Interviewer: The target is an AsnC/Lrp ligand binding domain-containing transcription regulator from Bacillales: MYNLQAMDESGTIEGYTVKINRAKAGYKLLAFVLVVIDRTEQIPAFRAFVSDCAEVLECHHLAGEYDYLLKVLVEDTGELEKFLSHTLKSVPGVIRSNTMISLSSLKEKWNR

The starting binder is an antibody Fv, numbered sequentially along each chain: VH: DVQLVESGGGLVQPGGSRKLSCAASGFTVIWAYVHWVRQAPEKGLEWVAYIKYAEDMKYYADTVKGRFTISRDNPKNTLFLQMTSLRSEDTAMYYCARLGKQFFSTTFFLDVWGAGTTVTVSS VL: DIQLTQSPASLAVSLGQRVTISCRASESLFEFNENRLQWYQQKPGQPPKLLIYAASKLASGVPARFSGSGSGTDFSLNIHPVEEDDIAMYFCQQDFSRPITFGGGTKLEIK

Folding the sequences together gives this model.
Amino acid sequence: MYNLQAMDESGTIEGYTVKINRAKAGYKLLAFVLVVIDRTEQIPAFRAFVSDCAEVLECHHLAGEYDYLLKVLVEDTGELEKFLSHTLKSVPGVIRSNTMISLSSLKEKWNR
Amino acid sequence: DVQLVESGGGLVQPGGSRKLSCAASGFTVIWAYVHWVRQAPEKGLEWVAYIKYAEDMKYYADTVKGRFTISRDNPKNTLFLQMTSLRSEDTAMYYCARLGKQFFSTTFFLDVWGAGTTVTVSS
Amino acid sequence: DIQLTQSPASLAVSLGQRVTISCRASESLFEFNENRLQWYQQKPGQPPKLLIYAASKLASGVPARFSGSGSGTDFSLNIHPVEEDDIAMYFCQQDFSRPITFGGGTKLEIK
Repeated sequence: MYNLQAMDESGTIEGYTVKINRAKAGYKLLAFVLVVIDRTEQIPAFRAFVSDCAEVLECHHLAGEYDYLLKVLVEDTGELEKFLSHTLKSVPGVIRSNTMISLSSLKEKWNR
Repeated sequence: DVQLVESGGGLVQPGGSRKLSCAASGFTVIWAYVHWVRQAPEKGLEWVAYIKYAEDMKYYADTVKGRFTISRDNPKNTLFLQMTSLRSEDTAMYYCARLGKQFFSTTFFLDVWGAGTTVTVSS
Repeated sequence: DIQLTQSPASLAVSLGQRVTISCRASESLFEFNENRLQWYQQKPGQPPKLLIYAASKLASGVPARFSGSGSGTDFSLNIHPVEEDDIAMYFCQQDFSRPITFGGGTKLEIK
């Protein structure tokens, strides 16, 4: 199954990504990654991954189609590609993900 | 408890080789990123290398590139720094340090450090 | 690479005084609504220990007499009142861009 959204946001499609490539070359990327875990027995491994992986800043348990939302910070687009295609896929039970790249943060105020 | 323990330092002649180890406990080195940082006796801290999950995600300071190789033994939860073609300017205390994070912040910092192991390069 | 310049290189102060250590970056460290600058303390014979992250946020277990300030390219670590336990080297560090880099360090002595 293709994830065309992750490919588009990685800046791989030049004709459609001119704006994205110019804005993001050489700068860190903040991304929000929705994740589906296949089976309940795989949640402990997922929690260990979230705890240990420095690139995962936040993890939120969701109601609905997706199980978790990850807030992820990586060094550049190549690093995001490796995170999605290698690091995240190494976690047992992660069967689907959907990625949104933050272009800017307009308001952040948390009671935590 | 989270710990990092370096070993393998010692005296070595210029041009020689030495392999350092960094044993980790309380977390998994596969997903967490451990850095090598060195400190010459009268100088500040210098970042040296780190390794991420993928085998081709190894990063080196320009001062050691081509001479040092970082690697990881996942079953032993241990990292290594293979040093070759050693020079007198490589004399330093070598630390390994884990890249940490904090909720409600996007910054990265080195939160757990080992006690270090000394490499002395002298003729 | 981002260069971090610390000043002074060393200083000696009396107990109870205020110490200010400066760190200047070769380019702005502001990104994602945070200044990406950390401060570490290294006591003699020990590895570094995190004091401040994101320029001004106190790490867990660090006494309130330590504080950080600044933005963009100019940052300061403040210690008040200085205690004997504060004899150490102090380093700033940036995580704005790879590779991470450290300041040259500041040695604090009493008297």

Where does it sit?

Designer: Across target helices at A45 to D52 and G78 to S90, and the loops and strands around K28, E55 and L73. The site mixes acidic side chains, two lysines and hydrophobic patches. All structures and binding effects here are computed, not measured. Each design is compared with the reference, the best one so far.

Interviewer: What does heavy Y53H/T106I do?

Designer: It ranks far worse. In CDR-H2, heavy Y53 lies against target H86, T87 and S90, while heavy T106 in CDR-H3 touches target L57. The edited Fv has no reliable pose, so I cannot tell which edit is responsible.

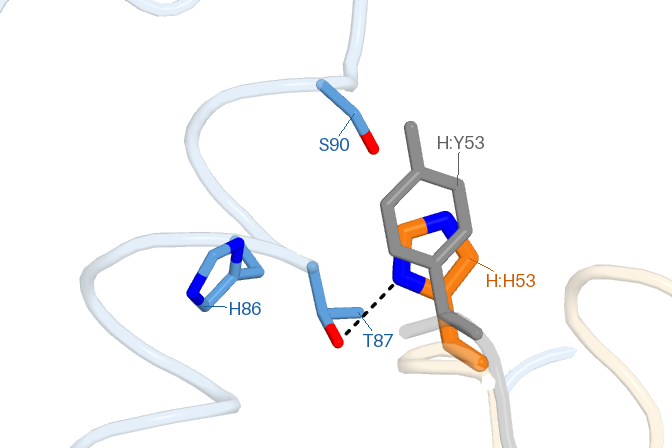
Heavy Y53H near target H86, T87 and S90, with the old side chain gray, the new one orange and target residues blue. Throughout, dashed lines are the polar contacts of just the one model drawn; the text goes by what most predictions agree on, which may be fewer bonds.

Interviewer: And heavy K52N/A54H, both in CDR-H2?

Designer: Predicted affinity falls steeply, and the model cannot place the binder with confidence. Heavy K52 forms salt bridges with target E55 and E79, which neutral asparagine cannot replace. Heavy A54 has no steady contact, but histidine's bulk might also matter.

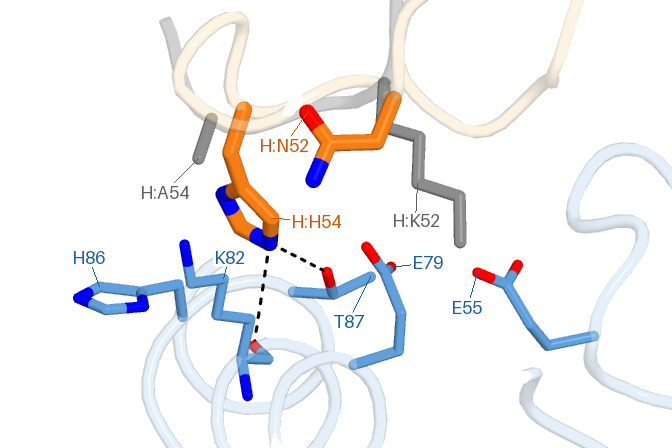
Heavy K52N/A54H with target E55, E79, K82, H86 and T87.

Interviewer: How about heavy K52R/K101Y?

Designer: That is much less likely to bind, by the model, and its pose is uncertain. Arginine keeps the charge at heavy 52, so I suspect the other edit. Heavy K101, in CDR-H3, hydrogen-bonds to the backbone of target V50, C53 and V56, an arrangement tyrosine is unlikely to reproduce.

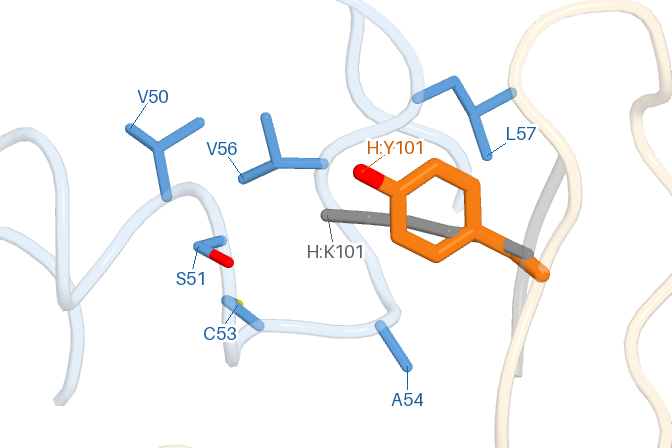
Heavy K101Y with target V50, C53, A54, V56 and L57.

Interviewer: What about heavy Y53H with light D95E?

Designer: The pair is predicted to be neutral. The histidine hydrogen-bonds to target H86 and still touches T87. In CDR-L3, light E95 keeps the backbone hydrogen bond to target K28 and adds a salt bridge to it, but heavy W31 loses its bond to target S90. Since histidine is tolerated here, heavy T106I becomes the likelier problem in the first design.

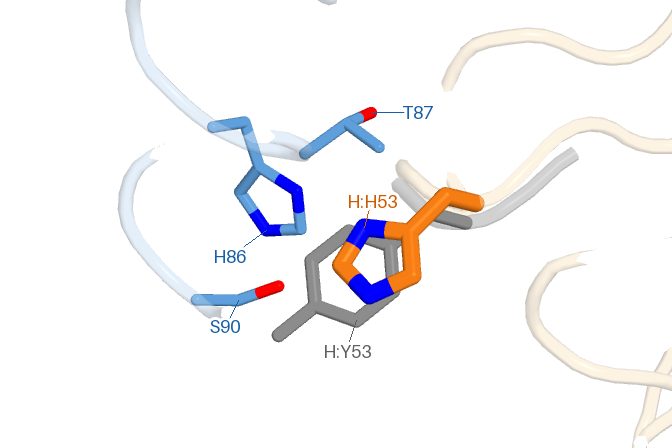
Heavy Y53H beside target H86, T87 and S90.

Interviewer: What happens with heavy D56L/F108E?

Designer: It ranks worse, with no dependable pose. Heavy D56 in CDR-H2 pairs with target K82, and leucine removes that charge. Heavy F108 in CDR-H3 covers target A54, E55, L57 and L73, so glutamate would bring an acid onto a largely hydrophobic patch beside another acid. Either could hurt.

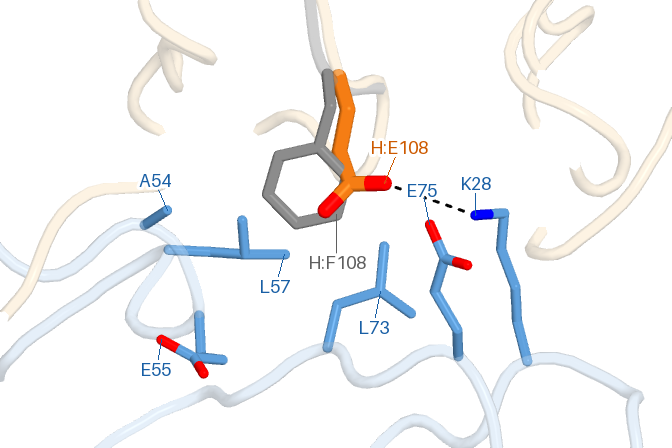
Heavy F108E with target A54, E55, L57 and L73.

Interviewer: And heavy Y53F/F104K?

Designer: Predicted affinity rises, and this becomes the reference. The ring at heavy 53 moves from target H86, T87 and S90 to E55, E79, K82 and F83. Without a hydroxyl, it may settle more easily against F83 and the charged residues' carbon stems. In CDR-H3, heavy F104 rests on target W110, whereas lysine only grazes W110 and N111. The edits come together, so neither can take sole credit.

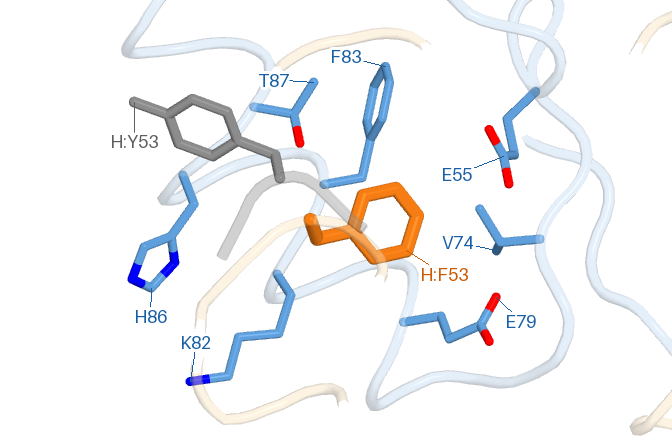
Heavy Y53F with target E55, E79, K82, F83, H86 and T87.

Interviewer: From there, what does heavy F53N/K101L give?

Designer: It is predicted to be strongly deleterious, and no convincing pose emerges. Asparagine gives up the ring against target F83, and leucine's side chain cannot hydrogen-bond to the backbone of target V50, C53 and V56. Both replacements of heavy K101 fare badly, though neither comes alone.

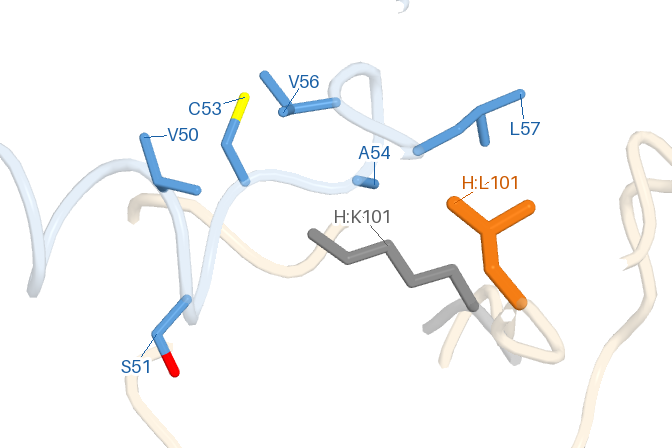
Heavy K101L with target V50, C53, A54, V56 and L57.

Interviewer: What about light N33G on its own?

Designer: It ranks worse. This CDR-L1 asparagine has no steady target contact, and glycine merely brushes target E108. The contacts do not explain the drop, although glycine might loosen the loop.

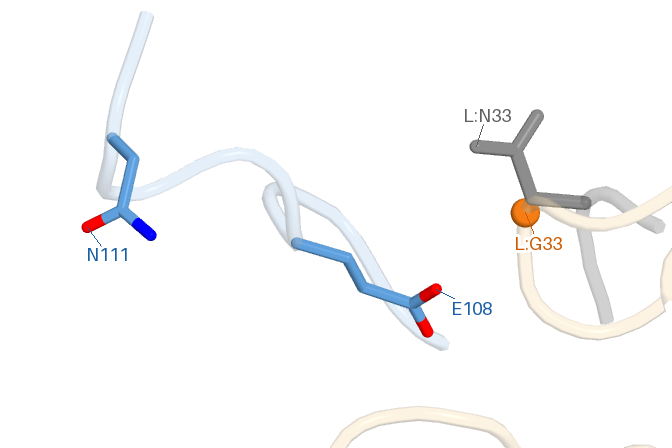
Light N33G near target E108 and N111.

Interviewer: How does heavy W31L/F53N fare?

Designer: Predicted affinity falls sharply, leaving no trustworthy pose. Heavy W31 in CDR-H1 spreads over target A48, F49, D52 and V91 and hydrogen-bonds to S90. Leucine is smaller and lacks that donor. With heavy F53 also gone, two aromatic contacts are removed at once.

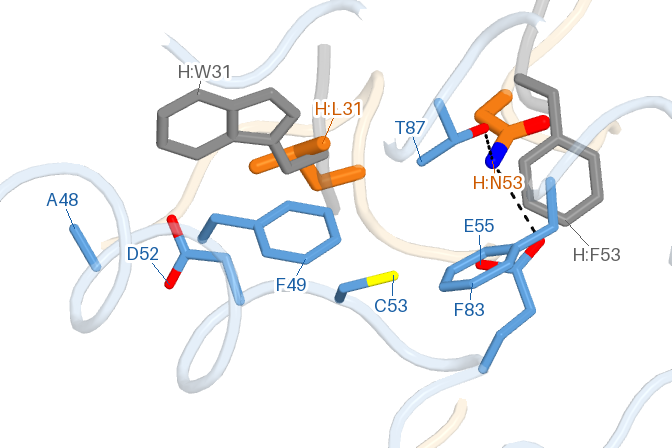
Heavy W31L/F53N with target A48, F49, D52, E55 and F83.

Interviewer: And heavy D56I with light E27Q?

Designer: By the model, that is less likely to bind. Isoleucine rests against target K82 and H86 but loses the salt bridge to K82. Light 27, in CDR-L1, makes no steady contact as either residue, so the lost charge pair is the more plausible cause.

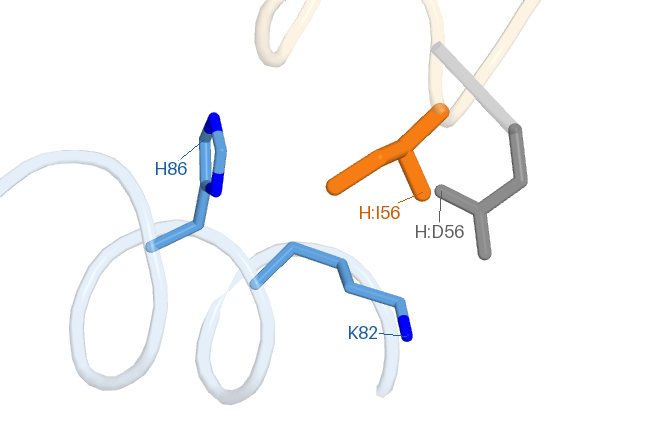
Heavy D56I beside target K82 and H86.

Interviewer: What does light R36A do?

Designer: It is predicted to be harmful. This CDR-L1 arginine lies against target K28 despite their like charges, and alanine makes no steady contact. The heavy contacts shift too: heavy W31 leaves target A48 and gains a backbone bond to target A54. The arginine's packing may be worth more than its repulsion costs.

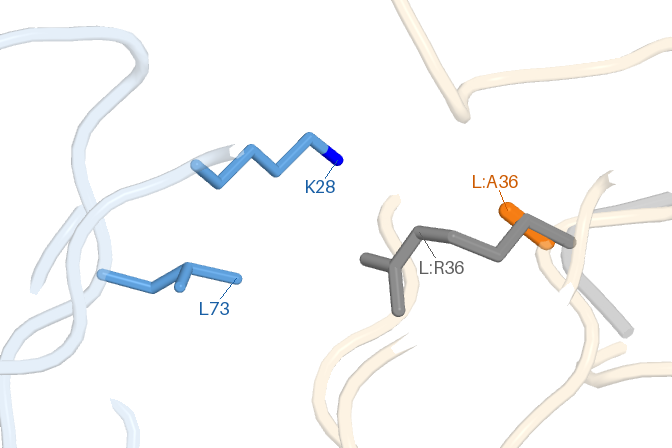
Light R36A with target K28 and L73.

Interviewer: What about heavy A32F/S105H?

Designer: That ranks far worse, and the binder's placement is unresolved. Heavy A32 in CDR-H1 sits against target D52, where a phenyl ring may not fit. Heavy S105 in CDR-H3 only skims target W110. Both side chains grow, and I cannot separate their effects.

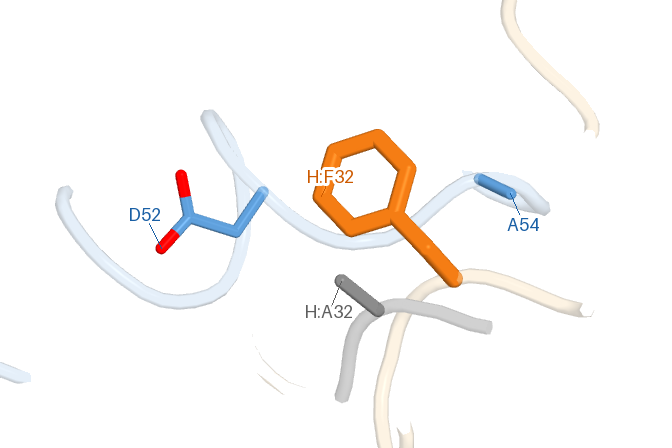
Heavy A32F with target D52 and A54.

Interviewer: And heavy W31L with light R36E?

Designer: The model finds it far less likely to bind and offers no firm pose. Glutamate could in principle pair with target K28, but any such benefit fails to rescue the design. Losing the tryptophan's broad contact around target F49 and V91 is a likely cause, though the arginine's loss may contribute.

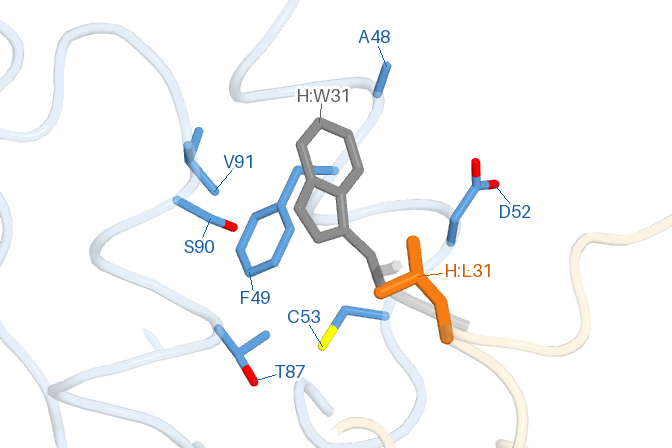
Heavy W31L with target A48, F49, D52, S90 and V91.

Interviewer: How about heavy Y33T?

Designer: Predicted affinity rises markedly, making this the reference. In CDR-H1, the tyrosine leans on target E55, while threonine hydrogen-bonds to it. Heavy F53 gains a backbone bond to target T87, and heavy A54 reaches target K82, although heavy W31 loses its bond to target S90. The gain belongs to this single edit, perhaps because a shorter hydroxyl side chain lets the neighbouring loops seat better.

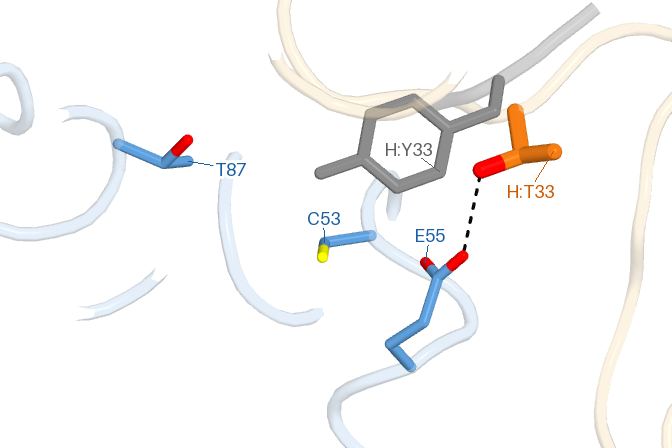
Heavy Y33T with target C53, E55 and T87.

Interviewer: What follows from heavy K52R/K104G?

Designer: It ranks better and becomes the reference. Arginine keeps both salt bridges to target E55 and E79, and its broad charged group may span them more comfortably. Glycine gives up the lysine's contacts with target W110 and N111. Meanwhile heavy Y50 gains a hydrogen bond to target E79, and heavy W31 regains its bond to target S90. The credit is unclear, but arginine's fit here strengthens the earlier suspicion of heavy K101Y.

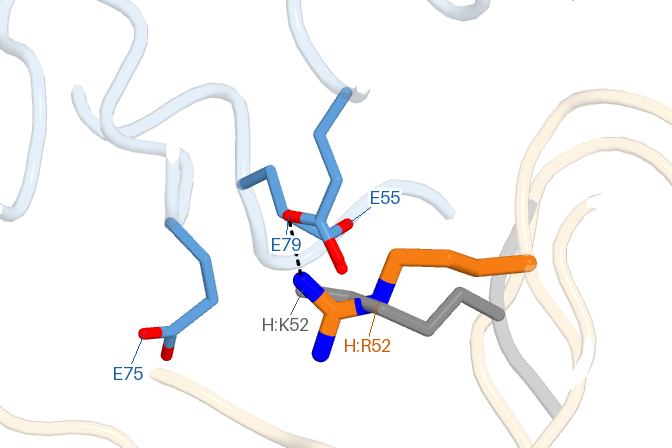
Heavy K52R with target E55, E75 and E79.

Interviewer: And heavy Y50W/F108Y?

Designer: The pair is predicted to be very harmful. At heavy 50 in CDR-H2, tryptophan trades the hydrogen bond to target E79 for contact with E75. Heavy Y108 bonds to the backbone of target L73 but loses the phenylalanine's contacts with target A54 and L57. The new bond apparently does not make up for the losses.

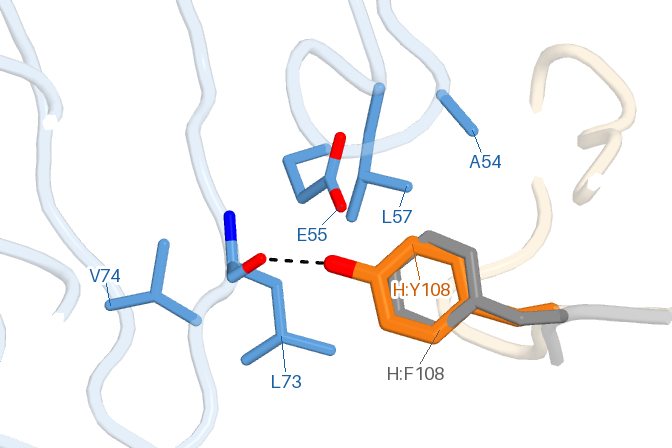
Heavy F108Y with target A54, E55, L57, L73 and V74.

Interviewer: What about heavy I30W with light R98Y?

Designer: Predicted affinity falls. Heavy 30 in CDR-H1 hardly reaches target S90 as either residue. In CDR-L3, tyrosine still touches target E75 but loses the arginine's salt bridges to D76 and E79, and heavy Y50 loses its bond to target E79. Removing a positive charge from this acidic cluster probably explains the drop.

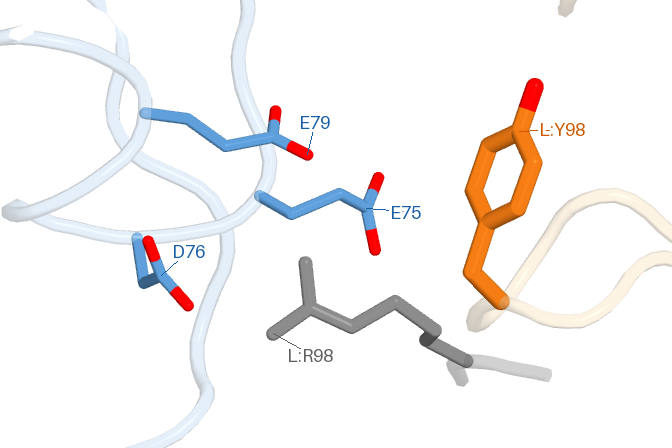
Light R98Y with target E75, D76 and E79.

Interviewer: Which design is best overall?

Designer: The one carrying heavy Y33T/K52R/Y53F/F104G, with the light chain unchanged. It ranks far better than the start and has a confidently predicted interface: VH: DVQLVESGGGLVQPGGSRKLSCAASGFTVIWATVHWVRQAPEKGLEWVAYIRFAEDMKYYADTVKGRFTISRDNPKNTLFLQMTSLRSEDTAMYYCARLGKQFGSTTFFLDVWGAGTTVTVSS VL: DIQLTQSPASLAVSLGQRVTISCRASESLFEFNENRLQWYQQKPGQPPKLLIYAASKLASGVPARFSGSGSGTDFSLNIHPVEEDDIAMYFCQQDFSRPITFGGGTKLEIK

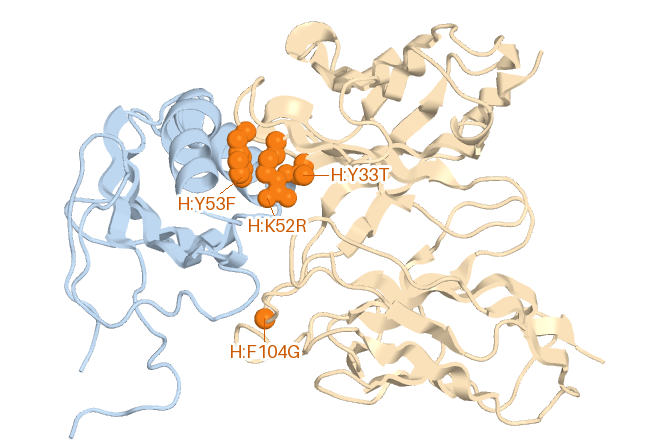
The whole final complex, with the target pale blue, the binder pale orange and side chains that differ from the start as orange spheres.

Interviewer: So what does this target want from a binder?

Designer: The predictions favor positive charges at heavy 52 and light 98 facing target E55, D76 and E79, with hydroxyls from heavy T33 and Y50 bonding to target E55 and E79. They favor an acid at heavy 56 for target K82, and lysine at heavy 101 for the backbone of target V50, C53 and V56. Aromatics cover the hydrophobic patches: heavy W31 on target F49 and V91, heavy F53 on target F83, and heavy F108 on target L57 and L73. Heavy 104 appears not to need a side chain.

They disfavor removing those charges or rings, enlarging heavy A32, making heavy F108 polar, and trimming light N33 or R36. The evidence is firmest for heavy T33 and those two light positions, because the rest comes from paired edits.